# Shaping an antibody Fv against a NIPSNAP family protein

An arginine flanked by acidic and hydrophobic side chains marks a largely helical site on the target, a NIPSNAP family protein from Pseudomonas. All structures and binding effects described here come from computation, not measurement.

Target: MITCHVRYIIDPYQLDAFERYARAWIPVVTKMGGQHHGYFLPAEGANNVAYCLFSFSSFADYERYRQETAVDPECVRLVEDASELKFIVSYERSFLRPLLG

Starting Fv: VH: EVQLQQSGAELVRPGALVKLSCKASGFTLKRNSIHWVKQRPEQGLEWIGRIFPLFDFTIYDPKFQGKASITADTSSNTAYLQLSSLTSEDTAVYYCARDVYRDGYFFIPYWGQGTSVTVSS VL: DIQMTQSPASLSVSVGETVTITCRASENIDGELAWYQQKQGKSPQLLVYAASNLADGVPSRFSGSGSGTQYSLKINSLQSEDFGNYYCQHNKKGRPVTFGGGTKLEIK

Structure prediction before any mutation:
Amino acid sequence: MITCHVRYIIDPYQLDAFERYARAWIPVVTKMGGQHHGYFLPAEGANNVAYCLFSFSSFADYERYRQETAVDPECVRLVEDASELKFIVSYERSFLRPLLG
Amino acid sequence: EVQLQQSGAELVRPGALVKLSCKASGFTLKRNSIHWVKQRPEQGLEWIGRIFPLFDFTIYDPKFQGKASITADTSSNTAYLQLSSLTSEDTAVYYCARDVYRDGYFFIPYWGQGTSVTVSS
Amino acid sequence: DIQMTQSPASLSVSVGETVTITCRASENIDGELAWYQQKQGKSPQLLVYAASNLADGVPSRFSGSGSGTQYSLKINSLQSEDFGNYYCQHNKKGRPVTFGGGTKLEIK
């Protein structure tokens, strides 16, 4: 089991756009064999930081997920529109060994 | 049988607002991007913007920000282009078009017949 | 916006000649370029996508080439039905779409 952690720096004036983006990925991860642990949006403190966590059984399964989303028209358009709207300023992706109980 | 049927010609006064329609058939508007393109008389093509209704993302060329508003009604399978504060520069034919994705690329094979808008002073 | 500079602005040629139209992008568009034909009073019709792929039903006398910032549309053995206007268009991911200024192809 491998967990992908993403730390997003987002445009705080485009939180609605980021939320629609985030909601779109949750079912995609599940459909492609992953377990989505959720997005975590600004509440108190920094108004421009969000987190995302999701897991796959292996790095091979994660790589397969990346390959499938790279050719899926809806995913491609989602990433393309996000890039144009610029509601994601930057992100850091890390891969972790989960300890979930 | 992919078709885009556009609304009829418009004759409007300066300062007015017009809303053009583009009815899709043979595909589901919700899951497809619709582009709008302007062509002034004897001029080239200008991209206005596109909408992807599934996520409600709309992208505009900067020169149409504030002039154009692109929307979609997925229940009627119809996209709309609204133009505000009309001037003679807005006199043009307006096309809607649908893209497709193939071999890693988007491209635009399906076009509506165009709607002529004339702004008379 | 990525600017698309199309040349020539017009051509007057005879049936049977070979025509080349060029399109230069102001920055790399990664081969995400399309070519359209538009006849007077009609909607644009796609000829080429992804720089070199012919759209369905387009005659093989049309061909596209190029990469980076430089692209070409070639029409071999021009036919009388090929006159009209031609436009290039980029569709680079994450950037607003733009069209070239057009090339008017007239029969001499």

Antibody residues are labelled VH or VL and numbered sequentially along each chain; unlabelled residues are the target's. Each mutant is compared with the parent sequence, the best design so far, and replaces it only by improving on it.

## 1. VH 50, 56 and 57

What do VH Arg50→Pro, Asp56→Thr and Phe57→Leu do together?

Result: Predicted affinity decreases sharply, and no reliable pose emerges. In the parent's CDR-H2, VH Arg50 forms salt bridges with Glu80 and Asp81, VH Asp56 grazes Arg20, and VH Phe57 lies against Ala17, Arg20, Tyr21, Leu78, Asp81, Leu85 and Phe87. Losing the charge or the ring could each be costly.

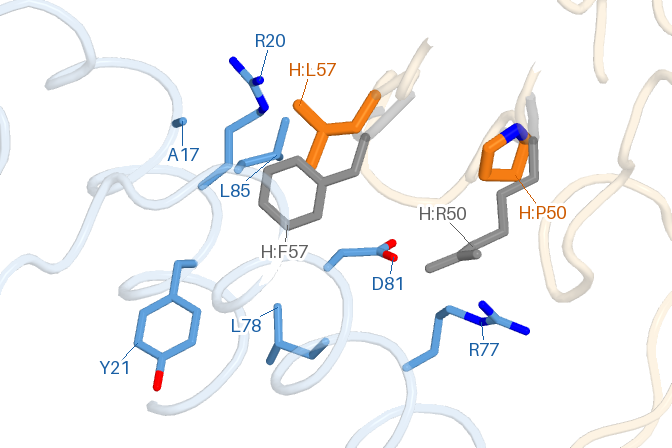
VH Phe57→Leu and Arg50→Pro are overlaid on the parent pose, with old side chains gray, new ones orange and target residues, including Tyr21, Arg77 and Asp81, blue. Only one of the repeated predictions is pictured each time, with dashes for its possible hydrogen bonds; the description keeps to bonds found in a majority of the models.

## 2. VH 35, 54 and 106

How does a mutant with VH His35→Asn, Leu54→Val and Phe106→Trp fare?

Result: It is predicted to bind far more weakly, with no dependable placement. Originally, VH His35 brushes Arg77, VH Leu54 meets Glu74, and VH Phe106 in CDR-H3 rests on Val76 and Arg77. Tryptophan may crowd that surface, though its effect is not isolated.

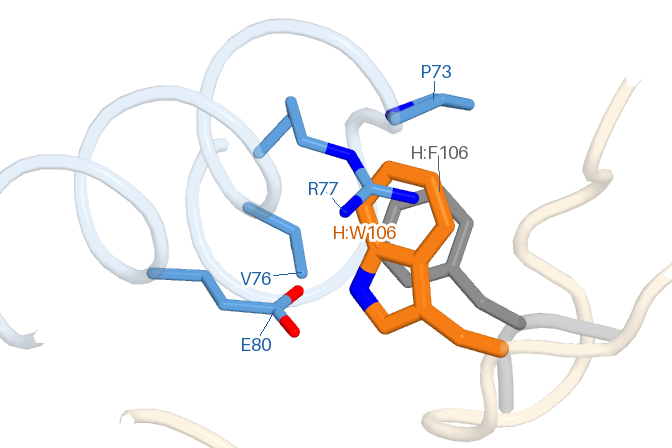
VH Phe106→Trp is overlaid on the parent pose near Val76 and Arg77.

## 3. VH 54 and VL 92

What follows from VH Leu54→Ile with VL Lys92→Leu?

Result: The pair is predicted to diminish binding greatly, leaving the pose uncertain. Isoleucine branches closer to the backbone, which might disturb packing on Glu74. VL Lys92 only skims Glu80, but its charge may suit that acidic neighborhood.

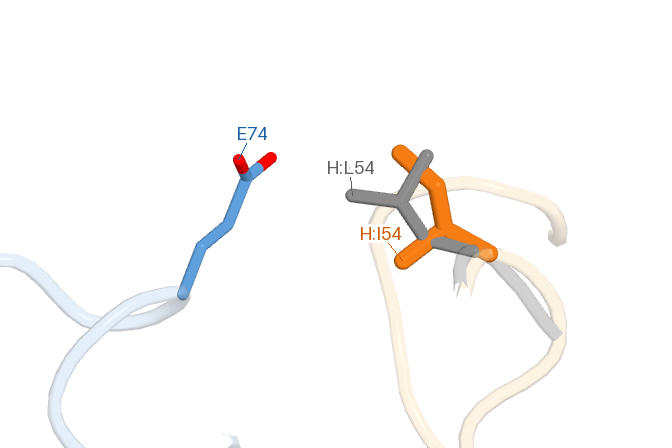
VH Leu54→Ile is overlaid on the parent pose beside Glu74.

## 4. VH 31 and 55, VL 93

What about VH Arg31→Pro, VH Phe55→Trp and VL Lys93→Leu?

Result: Predicted affinity decreases steeply, and the complex cannot be modelled with confidence. The mutant loses the CDR-H1 charge of VH Arg31, which pairs with Glu74, and that of VL Lys93, beside Glu80. It also enlarges the VH Phe55 ring that covers Ala24 and Leu78.

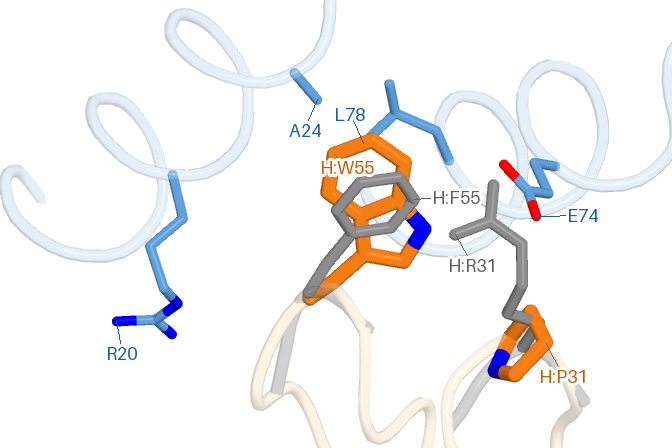
VH Phe55→Trp and Arg31→Pro are overlaid on the parent pose near Ala24, Glu74 and Leu78.

## 5. VH 101

What does VH Tyr101→Leu do alone?

Result: This CDR-H3 mutation is predicted to diminish binding severely, and no credible pose remains. The tyrosine lies on Pro73 and Val76. Leucine is hydrophobic too, but in this parent it apparently cannot stand in for the broad ring.

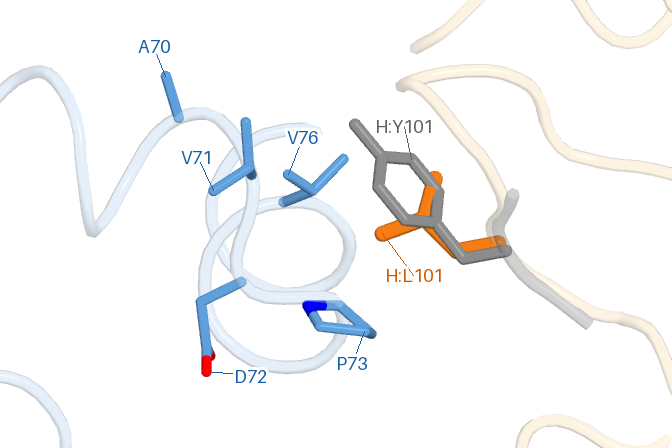
VH Tyr101→Leu is overlaid on the parent pose near Pro73 and Val76.

## 6. VH 101, VL 91 and 93

How do VH Tyr101→Gln, VL Asn91→Val and VL Lys93→Ser combine?

Result: The mutant is predicted to bind much more weakly, without a settled pose. Polar glutamine seems ill suited to Pro73 and Val76, and serine gives up the lysine's reach toward Glu80. VL Asn91 has no lasting target contact to lose.

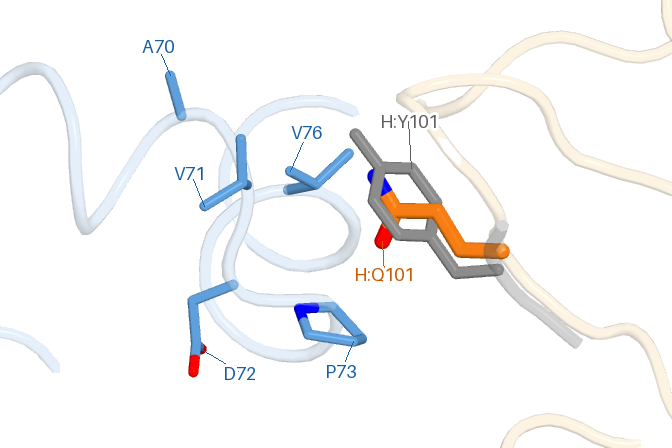
VH Tyr101→Gln is overlaid on the parent pose near Pro73 and Val76.

## 7. VH 31 and VL 95

What happens with VH Arg31→Met and VL Arg95→Ser?

Result: Predicted affinity decreases, and the pose shifts. The methionine touches Ala24 and Glu74 but cannot keep the salt bridge, while the serine lacks VL Arg95's backbone hydrogen bond to Glu84. VH Arg50 also parts from Glu80. New contacts, from VH Leu54 to Arg20 and VH Phe52 to Asp81, apparently do not compensate.

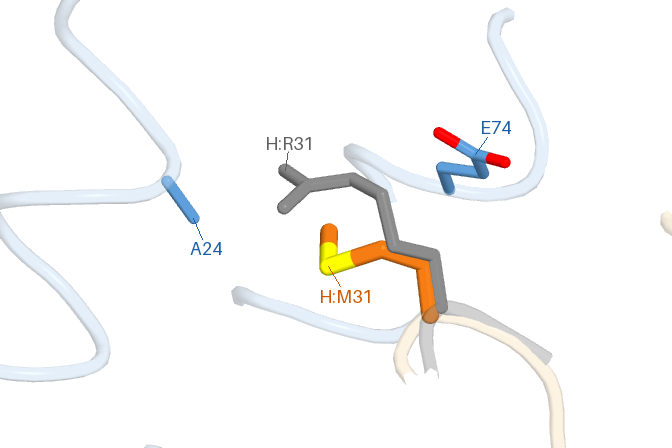
VH Arg31→Met is shown near Ala24 and Glu74, with the parent overlaid on the new pose.

## 8. VH 33 and 55

What is the effect of VH Ser33→Glu with Phe55→Leu?

Result: A large decrease in affinity is predicted, with no trustworthy pose. VH Ser33 hydrogen-bonds to Arg77. Glutamate could in principle pair with that arginine, but may be too long or too near other acids. The leucine's share, beside Ala24 and Leu78, is unresolved.

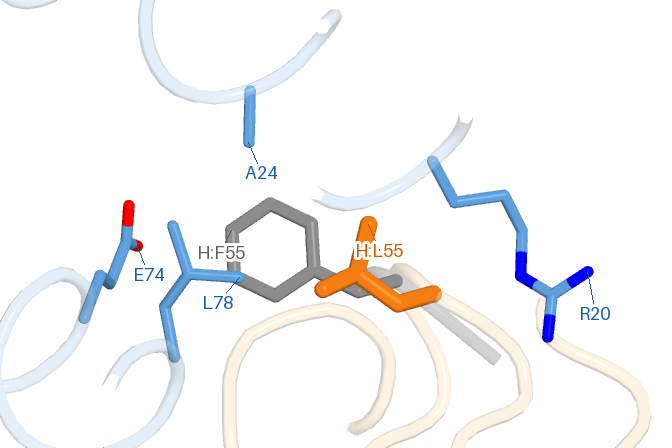
VH Phe55→Leu is overlaid on the parent pose near Ala24 and Leu78.

## 9. VH 57, 58 and 101

What comes of VH Phe57→Ile, Thr58→Tyr and Tyr101→Leu?

Result: They are predicted to diminish binding drastically, and placement is unreliable. The leucine could explain this by itself, as in mutant 5. That obscures the effects of removing the ring beside Tyr21 and enlarging VH Thr58, which just reaches Leu85.

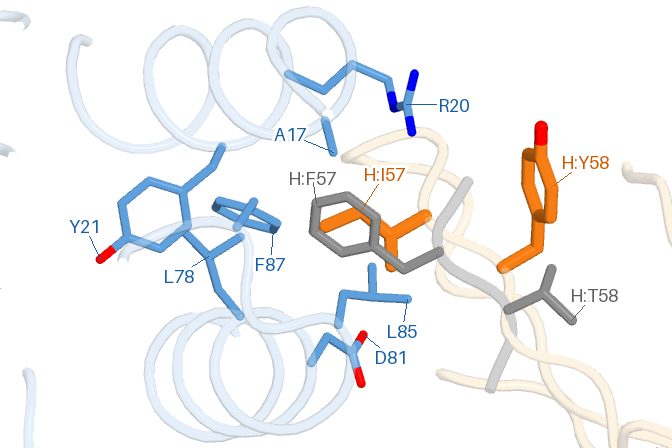
VH Phe57→Ile and Thr58→Tyr are shown with Tyr21, Leu78, Leu85 and Phe87.

## 10. VH 56

How does VH Asp56→Glu compare?

Result: Predicted affinity is essentially unchanged, so the parent sequence stays. Either acid makes only glancing contact with Arg20, and the extra length yields no salt bridge.

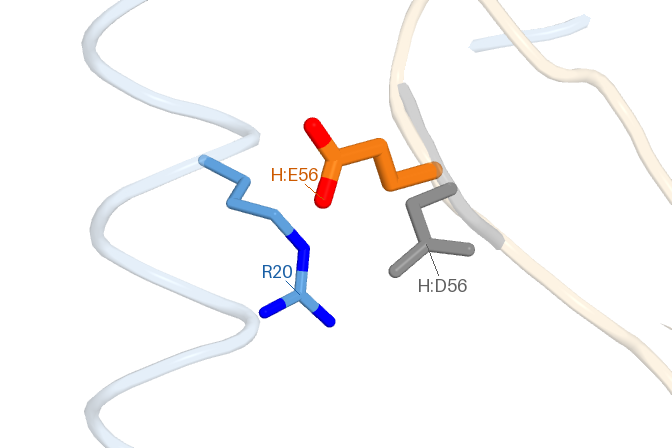
VH Asp56→Glu is shown beside Arg20.

## 11. VH 53 and 101, VL 30

What do VH Pro53→Ala, VH Tyr101→Arg and VL Asp30→Asn bring?

Result: This mutant is predicted to bind far more weakly, and its pose is in doubt. Arginine puts a charge where tyrosine covers nonpolar Pro73 and Val76. Neither VH Pro53 nor VL Asp30 steadily touches the target, though the proline may shape CDR-H2.

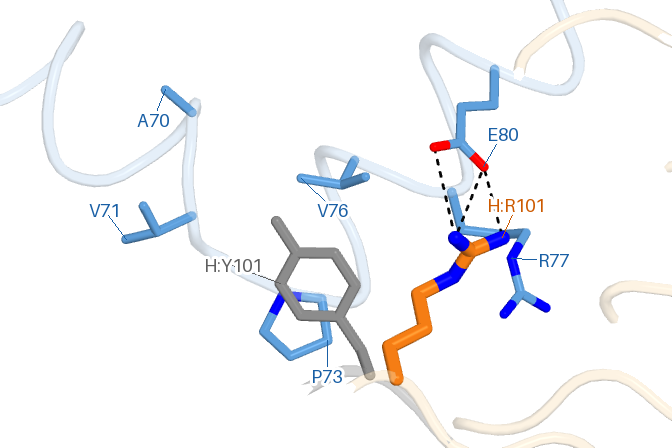
VH Tyr101→Arg is shown with Pro73, Val76, Arg77 and Glu80.

## 12. VH 52 and 55

What changes with VH Phe52→Asn and Phe55→Tyr?

Result: Predicted affinity increases, and this mutant becomes the parent sequence. The asparagine trades packing on Glu74 and Arg77 for a hydrogen bond to Asp81. The tyrosine keeps the contacts with Ala24 and Leu78 and the backbone hydrogen bond to Arg20, and adds a hydrogen bond to Glu74. These polar gains may outweigh the losses, which include VH Arg50's bridge to Glu80, but neither mutation can be credited alone.

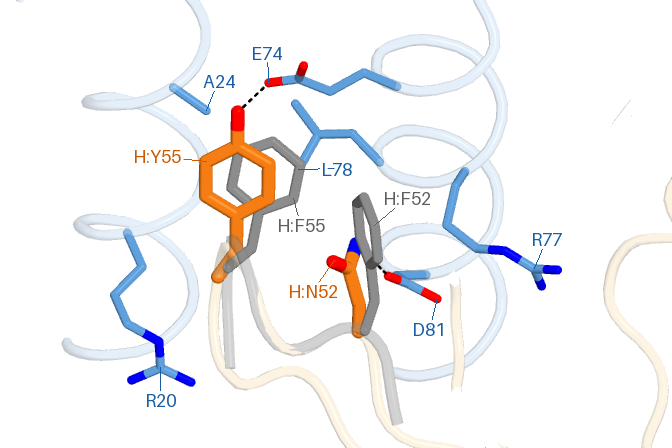
VH Phe55→Tyr and Phe52→Asn are shown with Arg20, Glu74, Arg77 and Asp81.

## 13. VH 55

What does VH Tyr55→Thr do?

Result: It is predicted to boost binding and is carried forward. Threonine retains only the backbone hydrogen bond to Arg20, giving up Ala24, Glu74 and Leu78. VH Asn52 now meets Arg77, while VH Phe57 leaves Leu78. The contacts do not readily explain the gain, though they show that a ring is dispensable here.

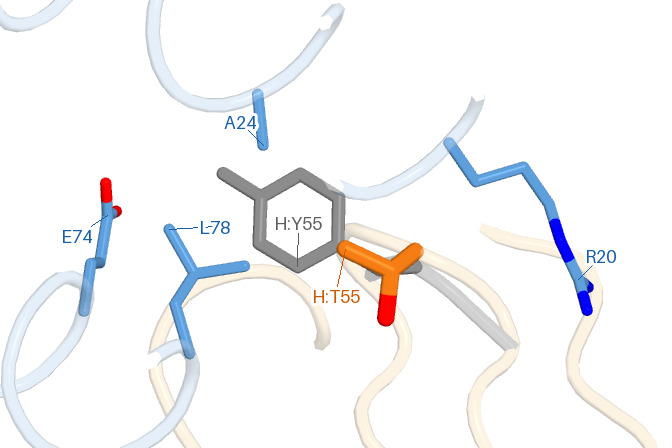
VH Tyr55→Thr is shown with Arg20, Ala24, Glu74 and Leu78.

## 14. VH 57 and 59, VL 92

How do VH Phe57→Lys, VH Ile59→Tyr and VL Lys92→Tyr perform?

Result: Predicted affinity decreases greatly, with no convincing pose, and the mutations are dropped. Lysine brings charge to the largely hydrophobic patch around Tyr21, Leu85 and Phe87. Tyrosine adds bulk where VH Ile59 meets Glu84 and Leu85, and the VL mutation removes a charge near Glu80. Any could contribute.

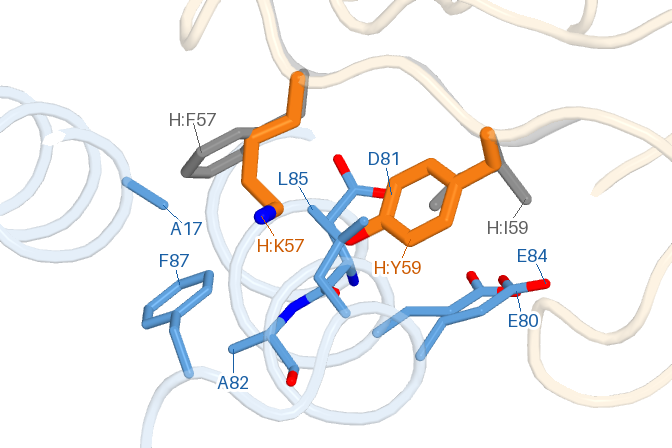
VH Phe57→Lys and Ile59→Tyr are overlaid on the parent pose near Glu84, Leu85 and Phe87.

## 15. VH 52, 101 and 104

What results from VH Asn52→Phe, Tyr101→Leu and Gly104→Lys?

Result: The mutant is predicted to bind more tightly and becomes the parent sequence. The restored phenylalanine exchanges the Asp81 hydrogen bond for packing across Glu74, Arg77 and Leu78. The leucine holds Pro73 and Val76 and reaches Val71, which the lysine also touches, unlike the glycine before it. Given mutant 5, the leucine's effect evidently depends on the surrounding sequence, though no individual mutation can claim the gain.

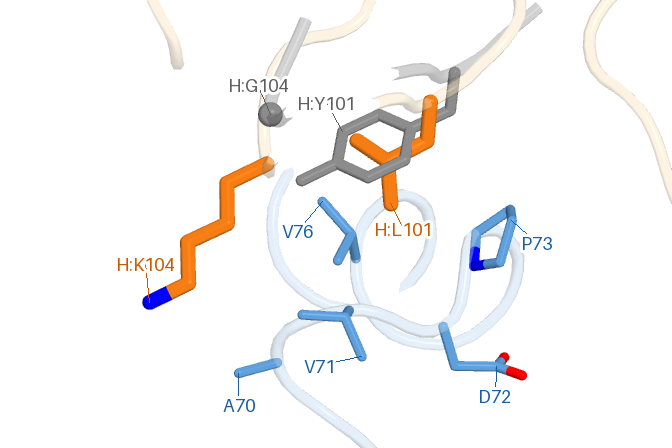
VH Tyr101→Leu and Gly104→Lys are shown with Val71, Pro73 and Val76.

## The resulting design

Mutant 15 is the best overall. It is predicted to bind far more tightly than the starting Fv, with a confidently modelled interface. Its net mutations are VH Phe55→Thr, Tyr101→Leu and Gly104→Lys.

Final Fv: VH: EVQLQQSGAELVRPGALVKLSCKASGFTLKRNSIHWVKQRPEQGLEWIGRIFPLTDFTIYDPKFQGKASITADTSSNTAYLQLSSLTSEDTAVYYCARDVLRDKYFFIPYWGQGTSVTVSS VL: DIQMTQSPASLSVSVGETVTITCRASENIDGELAWYQQKQGKSPQLLVYAASNLADGVPSRFSGSGSGTQYSLKINSLQSEDFGNYYCQHNKKGRPVTFGGGTKLEIK

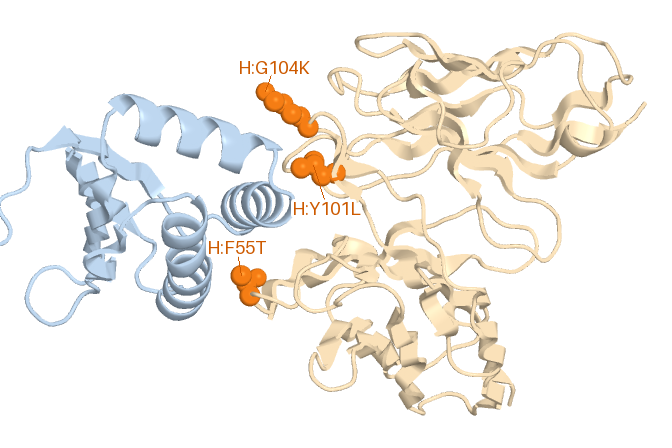
The final complex shows the target in pale blue, the Fv in pale orange and side chains that differ from the start as orange spheres.

## What does this target want from a binder?

The predictions favor surrounding Arg77 with a small hydrogen-bonding residue at VH 33, an acid at VH 99 for a salt bridge, and phenylalanines at VH 52 and 106. The target's acids suit positive partners: VH Arg31 for Glu74, VH Arg50 for Asp81 and VL Lys93 for Glu80.

The hydrophobic patches favor VH Phe57 against Tyr21, Leu85 and Phe87, with VH Ile59 alongside, and VH Leu101 over Val71, Pro73 and Val76. That leucine is favored only together with VH Thr55 and Lys104. At VH 55, threonine is preferred to tyrosine and keeps the backbone hydrogen bond to Arg20.

The predictions argue against stripping the positive charges, replacing VH Phe57, or putting glutamine or arginine at VH 101, although each warning rests on mutants with several changes.